# Fitting a nanobody to a greasy patch with acidic edges

How can a binder cover nonpolar side chains without stranding the charged groups beside them? That is the problem posed by the UPF0235 protein CU100_00970 from Phyllobacterium, where a helix face of leucine and alanine lies near acidic residues and both ends of the chain.

Target sequence: MALWFREELDGIILFVRLTPRSAKDAIKGIKAAESGRYHLQVRVRAVPEDGKANLALVRLLSKWLDVAVRDMTIVSGATSRLKHIKISGDAEELALKLAALAPPET

Starting nanobody (VHH): QVQLQESGGGLVQAGGSLRLSCAASGSTSSIWLMGWYRQAPGKEREFVAAITSSGRTRYADSVKGRFTISRDNAKNTVYLQMNSLKPEDTAVYYCAVGTGNSRLFSYWGQGTQVTVSS

The predicted pose of the binder on its target:
Amino acid sequence: MALWFREELDGIILFVRLTPRSAKDAIKGIKAAESGRYHLQVRVRAVPEDGKANLALVRLLSKWLDVAVRDMTIVSGATSRLKHIKISGDAEELALKLAALAPPET
Amino acid sequence: QVQLQESGGGLVQAGGSLRLSCAASGSTSSIWLMGWYRQAPGKEREFVAAITSSGRTRYADSVKGRFTISRDNAKNTVYLQMNSLKPEDTAVYYCAVGTGNSRLFSYWGQGTQVTVSS
Repeated sequence: MALWFREELDGIILFVRLTPRSAKDAIKGIKAAESGRYHLQVRVRAVPEDGKANLALVRLLSKWLDVAVRDMTIVSGATSRLKHIKISGDAEELALKLAALAPPET
Repeated sequence: QVQLQESGGGLVQAGGSLRLSCAASGSTSSIWLMGWYRQAPGKEREFVAAITSSGRTRYADSVKGRFTISRDNAKNTVYLQMNSLKPEDTAVYYCAVGTGNSRLFSYWGQGTQVTVSS
């Protein structure tokens, strides 16, 4: 079972593992951490300093989901590679977007 | 726990139609999201269509206008009406169900084969 997001009343919480200083900005897939929790693997070119990688992450997700940057907030893990990102909006519409866009597990 | 039973697959000529069904049983009161994925030999499993408990739908571009997803909430059953079938629609079709709160899809069917001959 893959648990990489959570529904909330006014949106979703996305569970992300961020890899900064990568060659390209990319969304790579869903993998389990050692804890057994799953995370969306995201790579950004930005360095992990002064919020630069966090901004790059939010901009990449904004384009990927077609959701405004202002509707995204890092609610956990601002200084960690393992992050929870609140995406505000209609949870059903967001879930349908994720179903169509998320890399399938193999 | 949710159990899924798929039906309706088979062999059909190009241009034909099939209707897939997937009945969910067990702890079904929290079923929020139901959907269909497919996997052709040598390819990755791909999204086909999904439907929410309120009836909102989304389709892969490759099936828009040809496939219709629907659900019967009283029966906890999701359907895929597949019209104007093409050989490239040949795949194993998987039913998937999400119960909300913490997962997109938590339960998967065993799959049903759809083969479209030219």

Residues are numbered sequentially along each chain, not by an antibody scheme. Nothing here is measured: all structures and binding effects are a model's predictions. Each trial mutates the current lead, initially the starting nanobody.

## Trial 1: T52F

Binder T52, in CDR2, hydrogen-bonds to target E92 and rests against E92 and L96. Versus the current lead, the T52F variant is predicted to bind far more weakly. No reliable pose emerges; perhaps the ring is too bulky to fit against the helix.

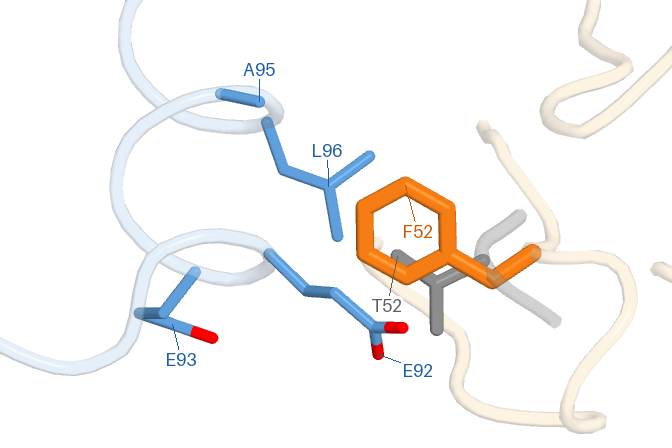
T52F near target E92 and L96, with the old side chain gray, the new one orange and target residues blue. Dashes in these pictures mark polar contacts in a single prediction; the discussion ignores those that don't recur across predictions.

## Trial 2: T52V+S102N

Binder T52 loses its hydroxyl, while S102, a CDR3 residue touching target L3, becomes asparagine. Predicted binding is essentially unaffected, and neither mutation is kept. V52 still meets target E92 and L96, and N102 reaches target L3 and R6. The threonine's hydrogen bond may be dispensable, unless the mutations offset each other.

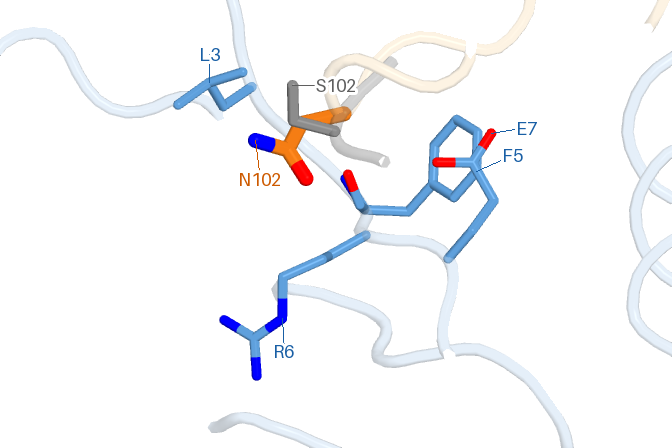
S102N beside target L3, F5 and R6.

## Trial 3: L33I+S102G

Binder L33, in CDR1, grazes target L96, and binder S102 lies against target L3. With both mutated, the modelled grip holds about steady, so the current lead stays. I33 and G102 only brush the target, suggesting that neither original side chain contributes much here.

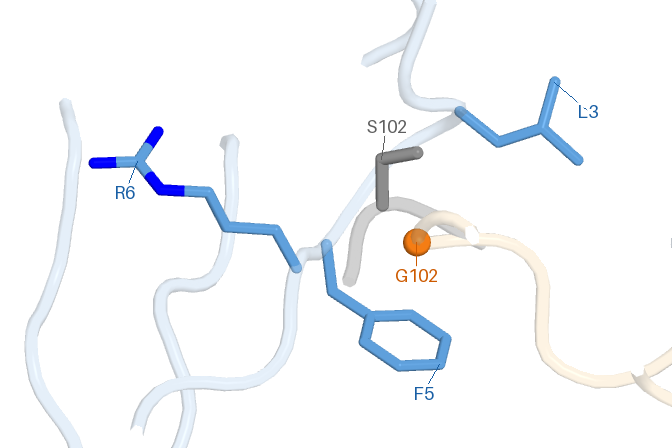
S102G beside target L3, F5 and R6.

## Trial 4: R56W

Binder R56, in CDR2, forms a salt bridge with target D90. The tryptophan variant is predicted to bind far more weakly than the current lead. It cannot be placed confidently, plausibly because a bulky neutral ring replaces a positive charge beside several carboxylates.

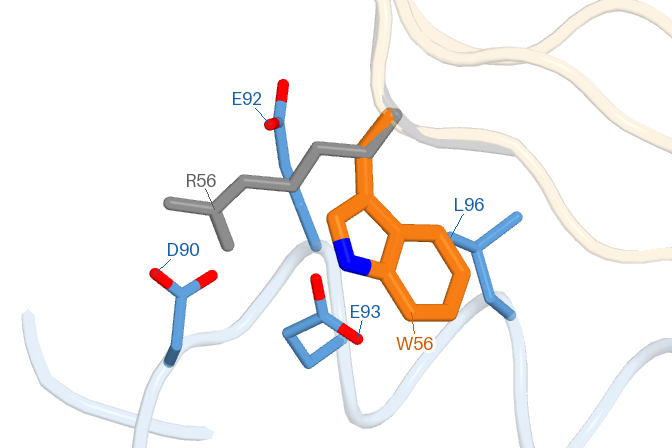
R56W laid onto the earlier design's pose, near target D90, E92 and E93.

## Trial 5: R56K+L104R

Binder R56 pairs with target D90, while L104, in CDR3, nestles against target F5, A95 and L98. With these mutations predicted binding improves, and the variant becomes the current lead.

The pose shifts. K56 lies along target E92 and E93, forming a salt bridge with the latter. R104 reaches target I30 and E105 and hydrogen-bonds to the backbone of target P103. Both long, basic side chains seem suited to the site's polar edges, though their contributions cannot be separated.

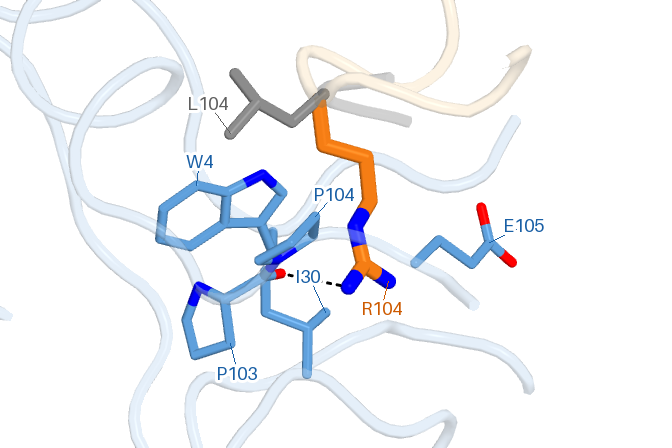
L104R near target I30, P103 and E105, with the old binder laid onto the new pose.

## Trial 6: S106N

Binder S106, in CDR3, now hydrogen-bonds to target E105. With asparagine there, the hold is expected to loosen. N106 finds no lasting contact, and binder N101 loses its backbone bond to target A2. Serine's short reach probably suits this spacing.

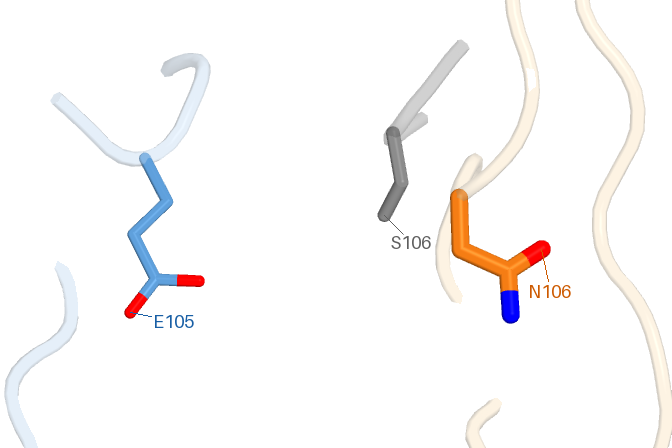
S106N beside target E105.

## Trial 7: R58A+R104I

Binder R58, in CDR2, leans on target L96 and the like-charged K97; binder R104 engages target I30, P103 and E105. Compared with the current lead, the variant is predicted to bind more weakly. A58 retains target L96, while I104 meets target W4, F5, L98 and A99 in a shifted pose. Any relief from charge repulsion apparently fails to repay the lost arginine contacts.

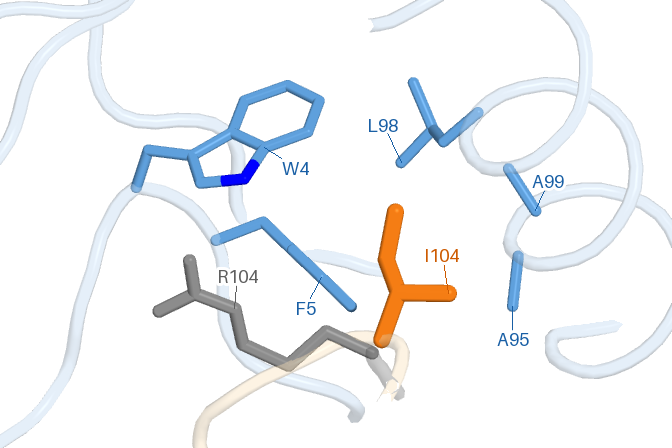
R104I near target W4, F5, L98 and A99, with the old binder laid onto the new pose.

## Trial 8: R104K

This mutation keeps the charge of binder R104 but removes the guanidinium group from beside the backbone of target P103. Computed binding suffers badly. K104 forms a salt bridge with target E105 but lacks the I30 and P103 contacts, and binder S106 loses its hydrogen bond. Arginine's flat shape and multiple donors likely supply something that charge alone cannot.

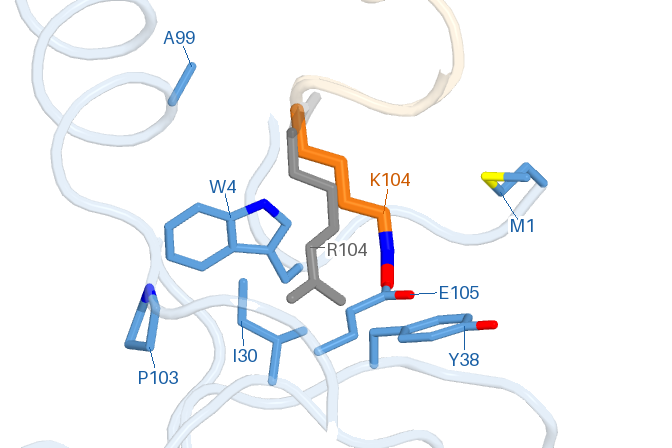
R104K among target W4, I30, P103 and E105.

## Trial 9: R104A

Alanine removes most of the binder side chain that reaches target I30, P103 and E105. Provided R104A is present, the predicted hold loosens. The pose shifts and A104 settles against target F5, consistent with arginine helping to set the binder's orientation.

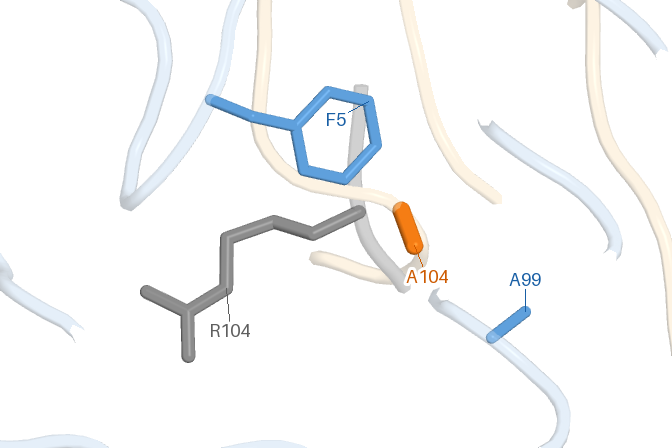
R104A near target F5 and A99, with the old binder laid onto the new pose.

## Trial 10: S106L

Binder S106, the hydrogen-bond partner of target E105, becomes nonpolar. Against the current lead, this variant binds more weakly in the model. L106 only skims target E105. Together with S106N, this suggests a preference for a small hydroxyl side chain.

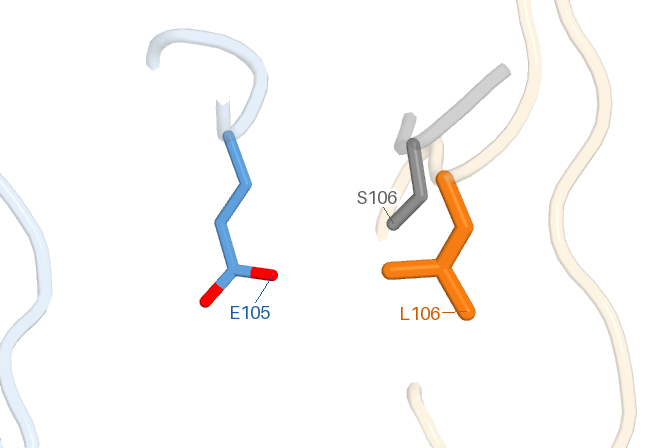
S106L beside target E105.

## Trial 11: T52L

In the current lead, binder T52 touches target L96 but no longer hydrogen-bonds to E92. With leucine, predicted binding improves, and T52L is carried forward. L52 covers both target E92 and L96, and binder L33 gains contact with target A99, although binder S106 loses its hydrogen bond. Leucine may fill more space than valine without phenylalanine's rigid bulk, but those were tried before the pose shifted.

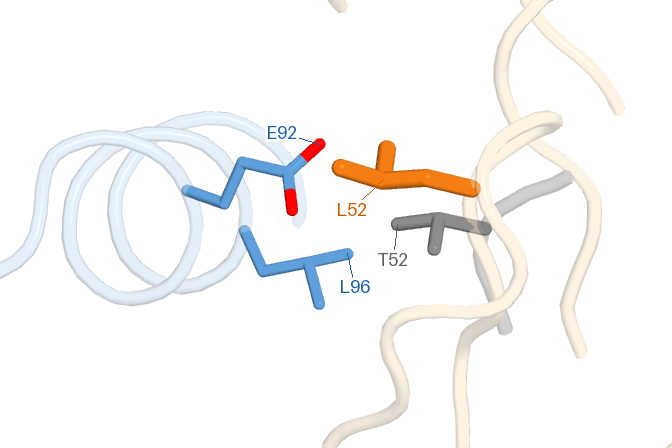
T52L beside target E92 and L96.

## Trial 12: R104P+F105L

Binder R104 now contacts target I30 and A102 and forms a salt bridge with E105; its neighbor F105 grazes target A99 and A100. With both mutations present, the hold is expected to loosen. The pose moves, leaving both new residues by target L3, with L105 scarcely touching. Losing arginine is a likely cause, and proline may also distort the loop.

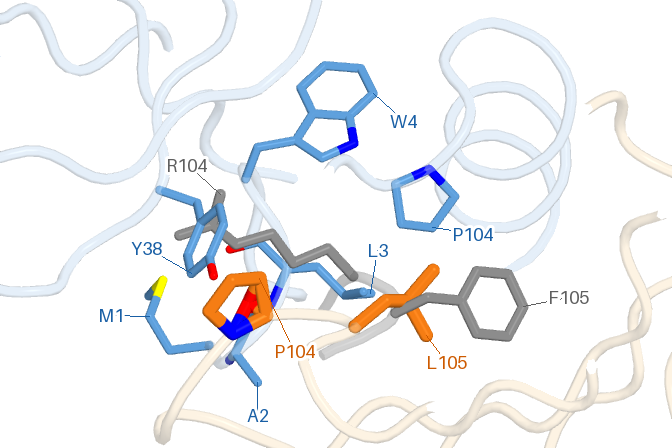
R104P+F105L near target L3 and W4, with the old binder laid onto the new pose.

## Trial 13: A50L+K56F

In the binder's CDR2, A50 brushes target L96, while K56 now pairs with target D90 and lies along E92, E93 and L96. The variant is predicted to bind much more weakly than the current lead. With no dependable pose, crowding at binder position 50 and lost charge at 56 both remain possible causes.

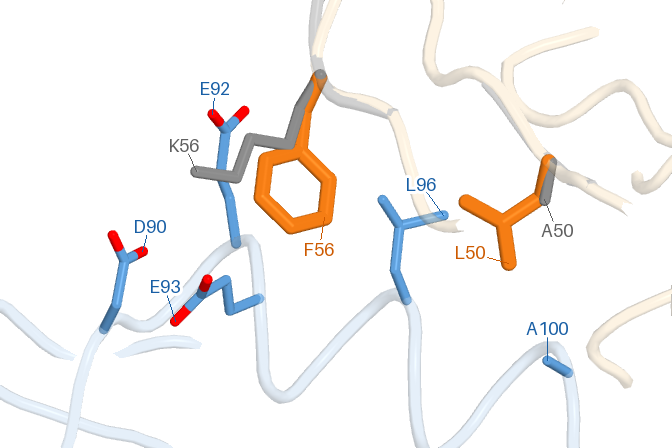
A50L+K56F laid onto the earlier design's pose, near target D90, E93 and L96.

## Trial 14: L33V+K56N

Binder L33 touches target A99, and binder K56 bridges to target D90. On this pair of mutations, modelled binding suffers severely. The pose is again uncertain. L33V may contribute, but the result echoes the other variants that remove the binder's charge at 56.

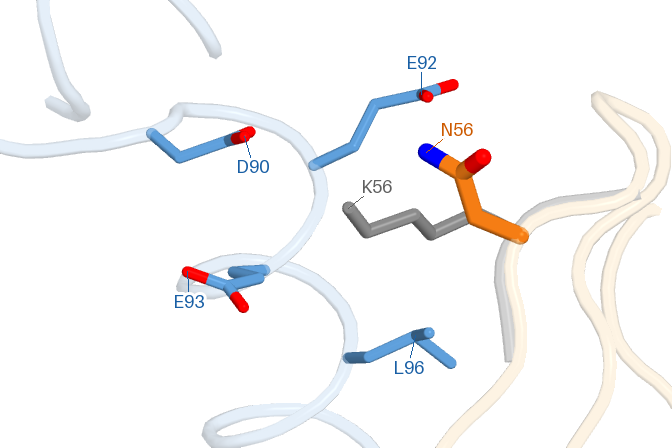
K56N laid onto the earlier design's pose, near target D90, E92 and E93.

## Trial 15: R103Y

Binder R103, in CDR3, lies against target L3 and F5, bonds through its backbone to W4, and forms a salt bridge with E7. Given tyrosine here, the predicted grip loosens. Y103 keeps those target partners and adds A95, but offers E7 a neutral hydrogen bond. The missing charge pair probably outweighs the added packing.

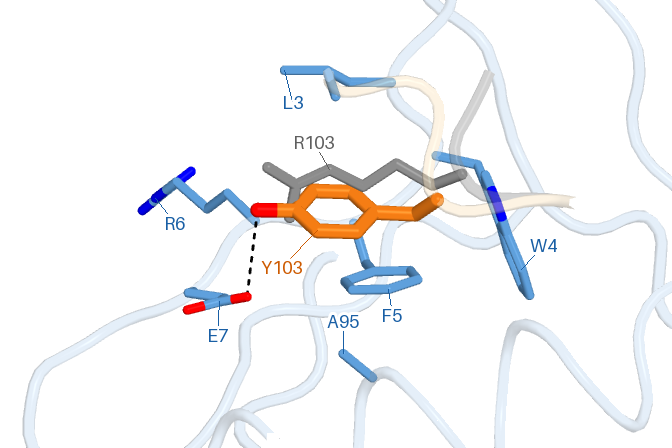
R103Y among target L3, F5, E7 and A95.

## Trial 16: G100R+R103Y

Tyrosine again replaces the binder arginine paired with target E7, while binder G100, which grazes target L3, becomes arginine. This variant is predicted to bind more tightly than the current lead, and both mutations are kept. R100 takes over the salt bridge to target E7, while Y103 covers target L3 and F5 and hydrogen-bonds to E7. Since R103Y alone is unfavorable, G100R makes the difference in this background, probably by restoring the charge pair.

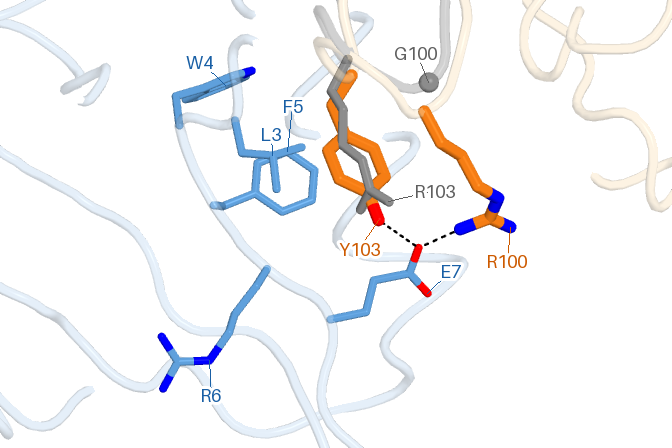
G100R+R103Y beside target L3, F5 and E7.

## What this target wants

The best design carries T52L+R56K+G100R+R103Y+L104R. It has a confidently modelled interface and is predicted to bind far better than the starting nanobody.

Final sequence: QVQLQESGGGLVQAGGSLRLSCAASGSTSSIWLMGWYRQAPGKEREFVAAILSSGKTRYADSVKGRFTISRDNAKNTVYLQMNSLKPEDTAVYYCAVGTRNSYRFSYWGQGTQVTVSS

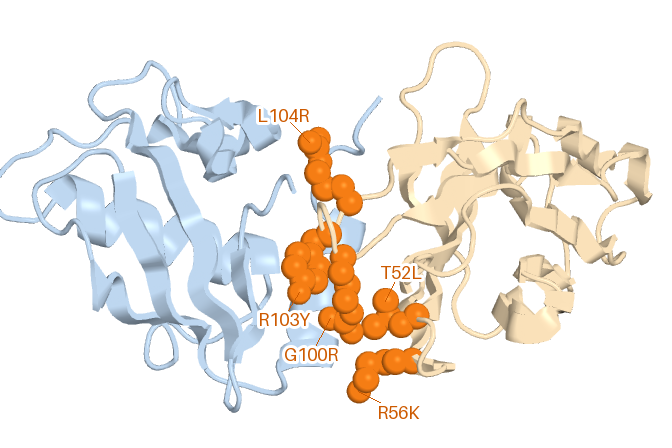
The final complex, with the target pale blue, the binder pale orange and side chains that differ from the start as orange spheres.

The predictions favor nonpolar cover for the target helix, supplied by binder W32, L33, F47 and L52, with positive charges around it. Binder position 56 suits a basic side chain near target D90, and 104 prefers arginine reaching target I30 and the P103 backbone. Binder Y103 is favored when R100 supplies a charge for target E7. A small hydroxyl at binder 106 suits target E105, a hydrogen bond present again in the final design, while the CDR3 backbone bonds to both ends of the target chain.

On the binder, the predictions argue against phenylalanine at 52, neutral residues at 56, larger side chains at 106, and treating lysine as equivalent to arginine at 104. They also disfavor leaving target E7 without a positive partner.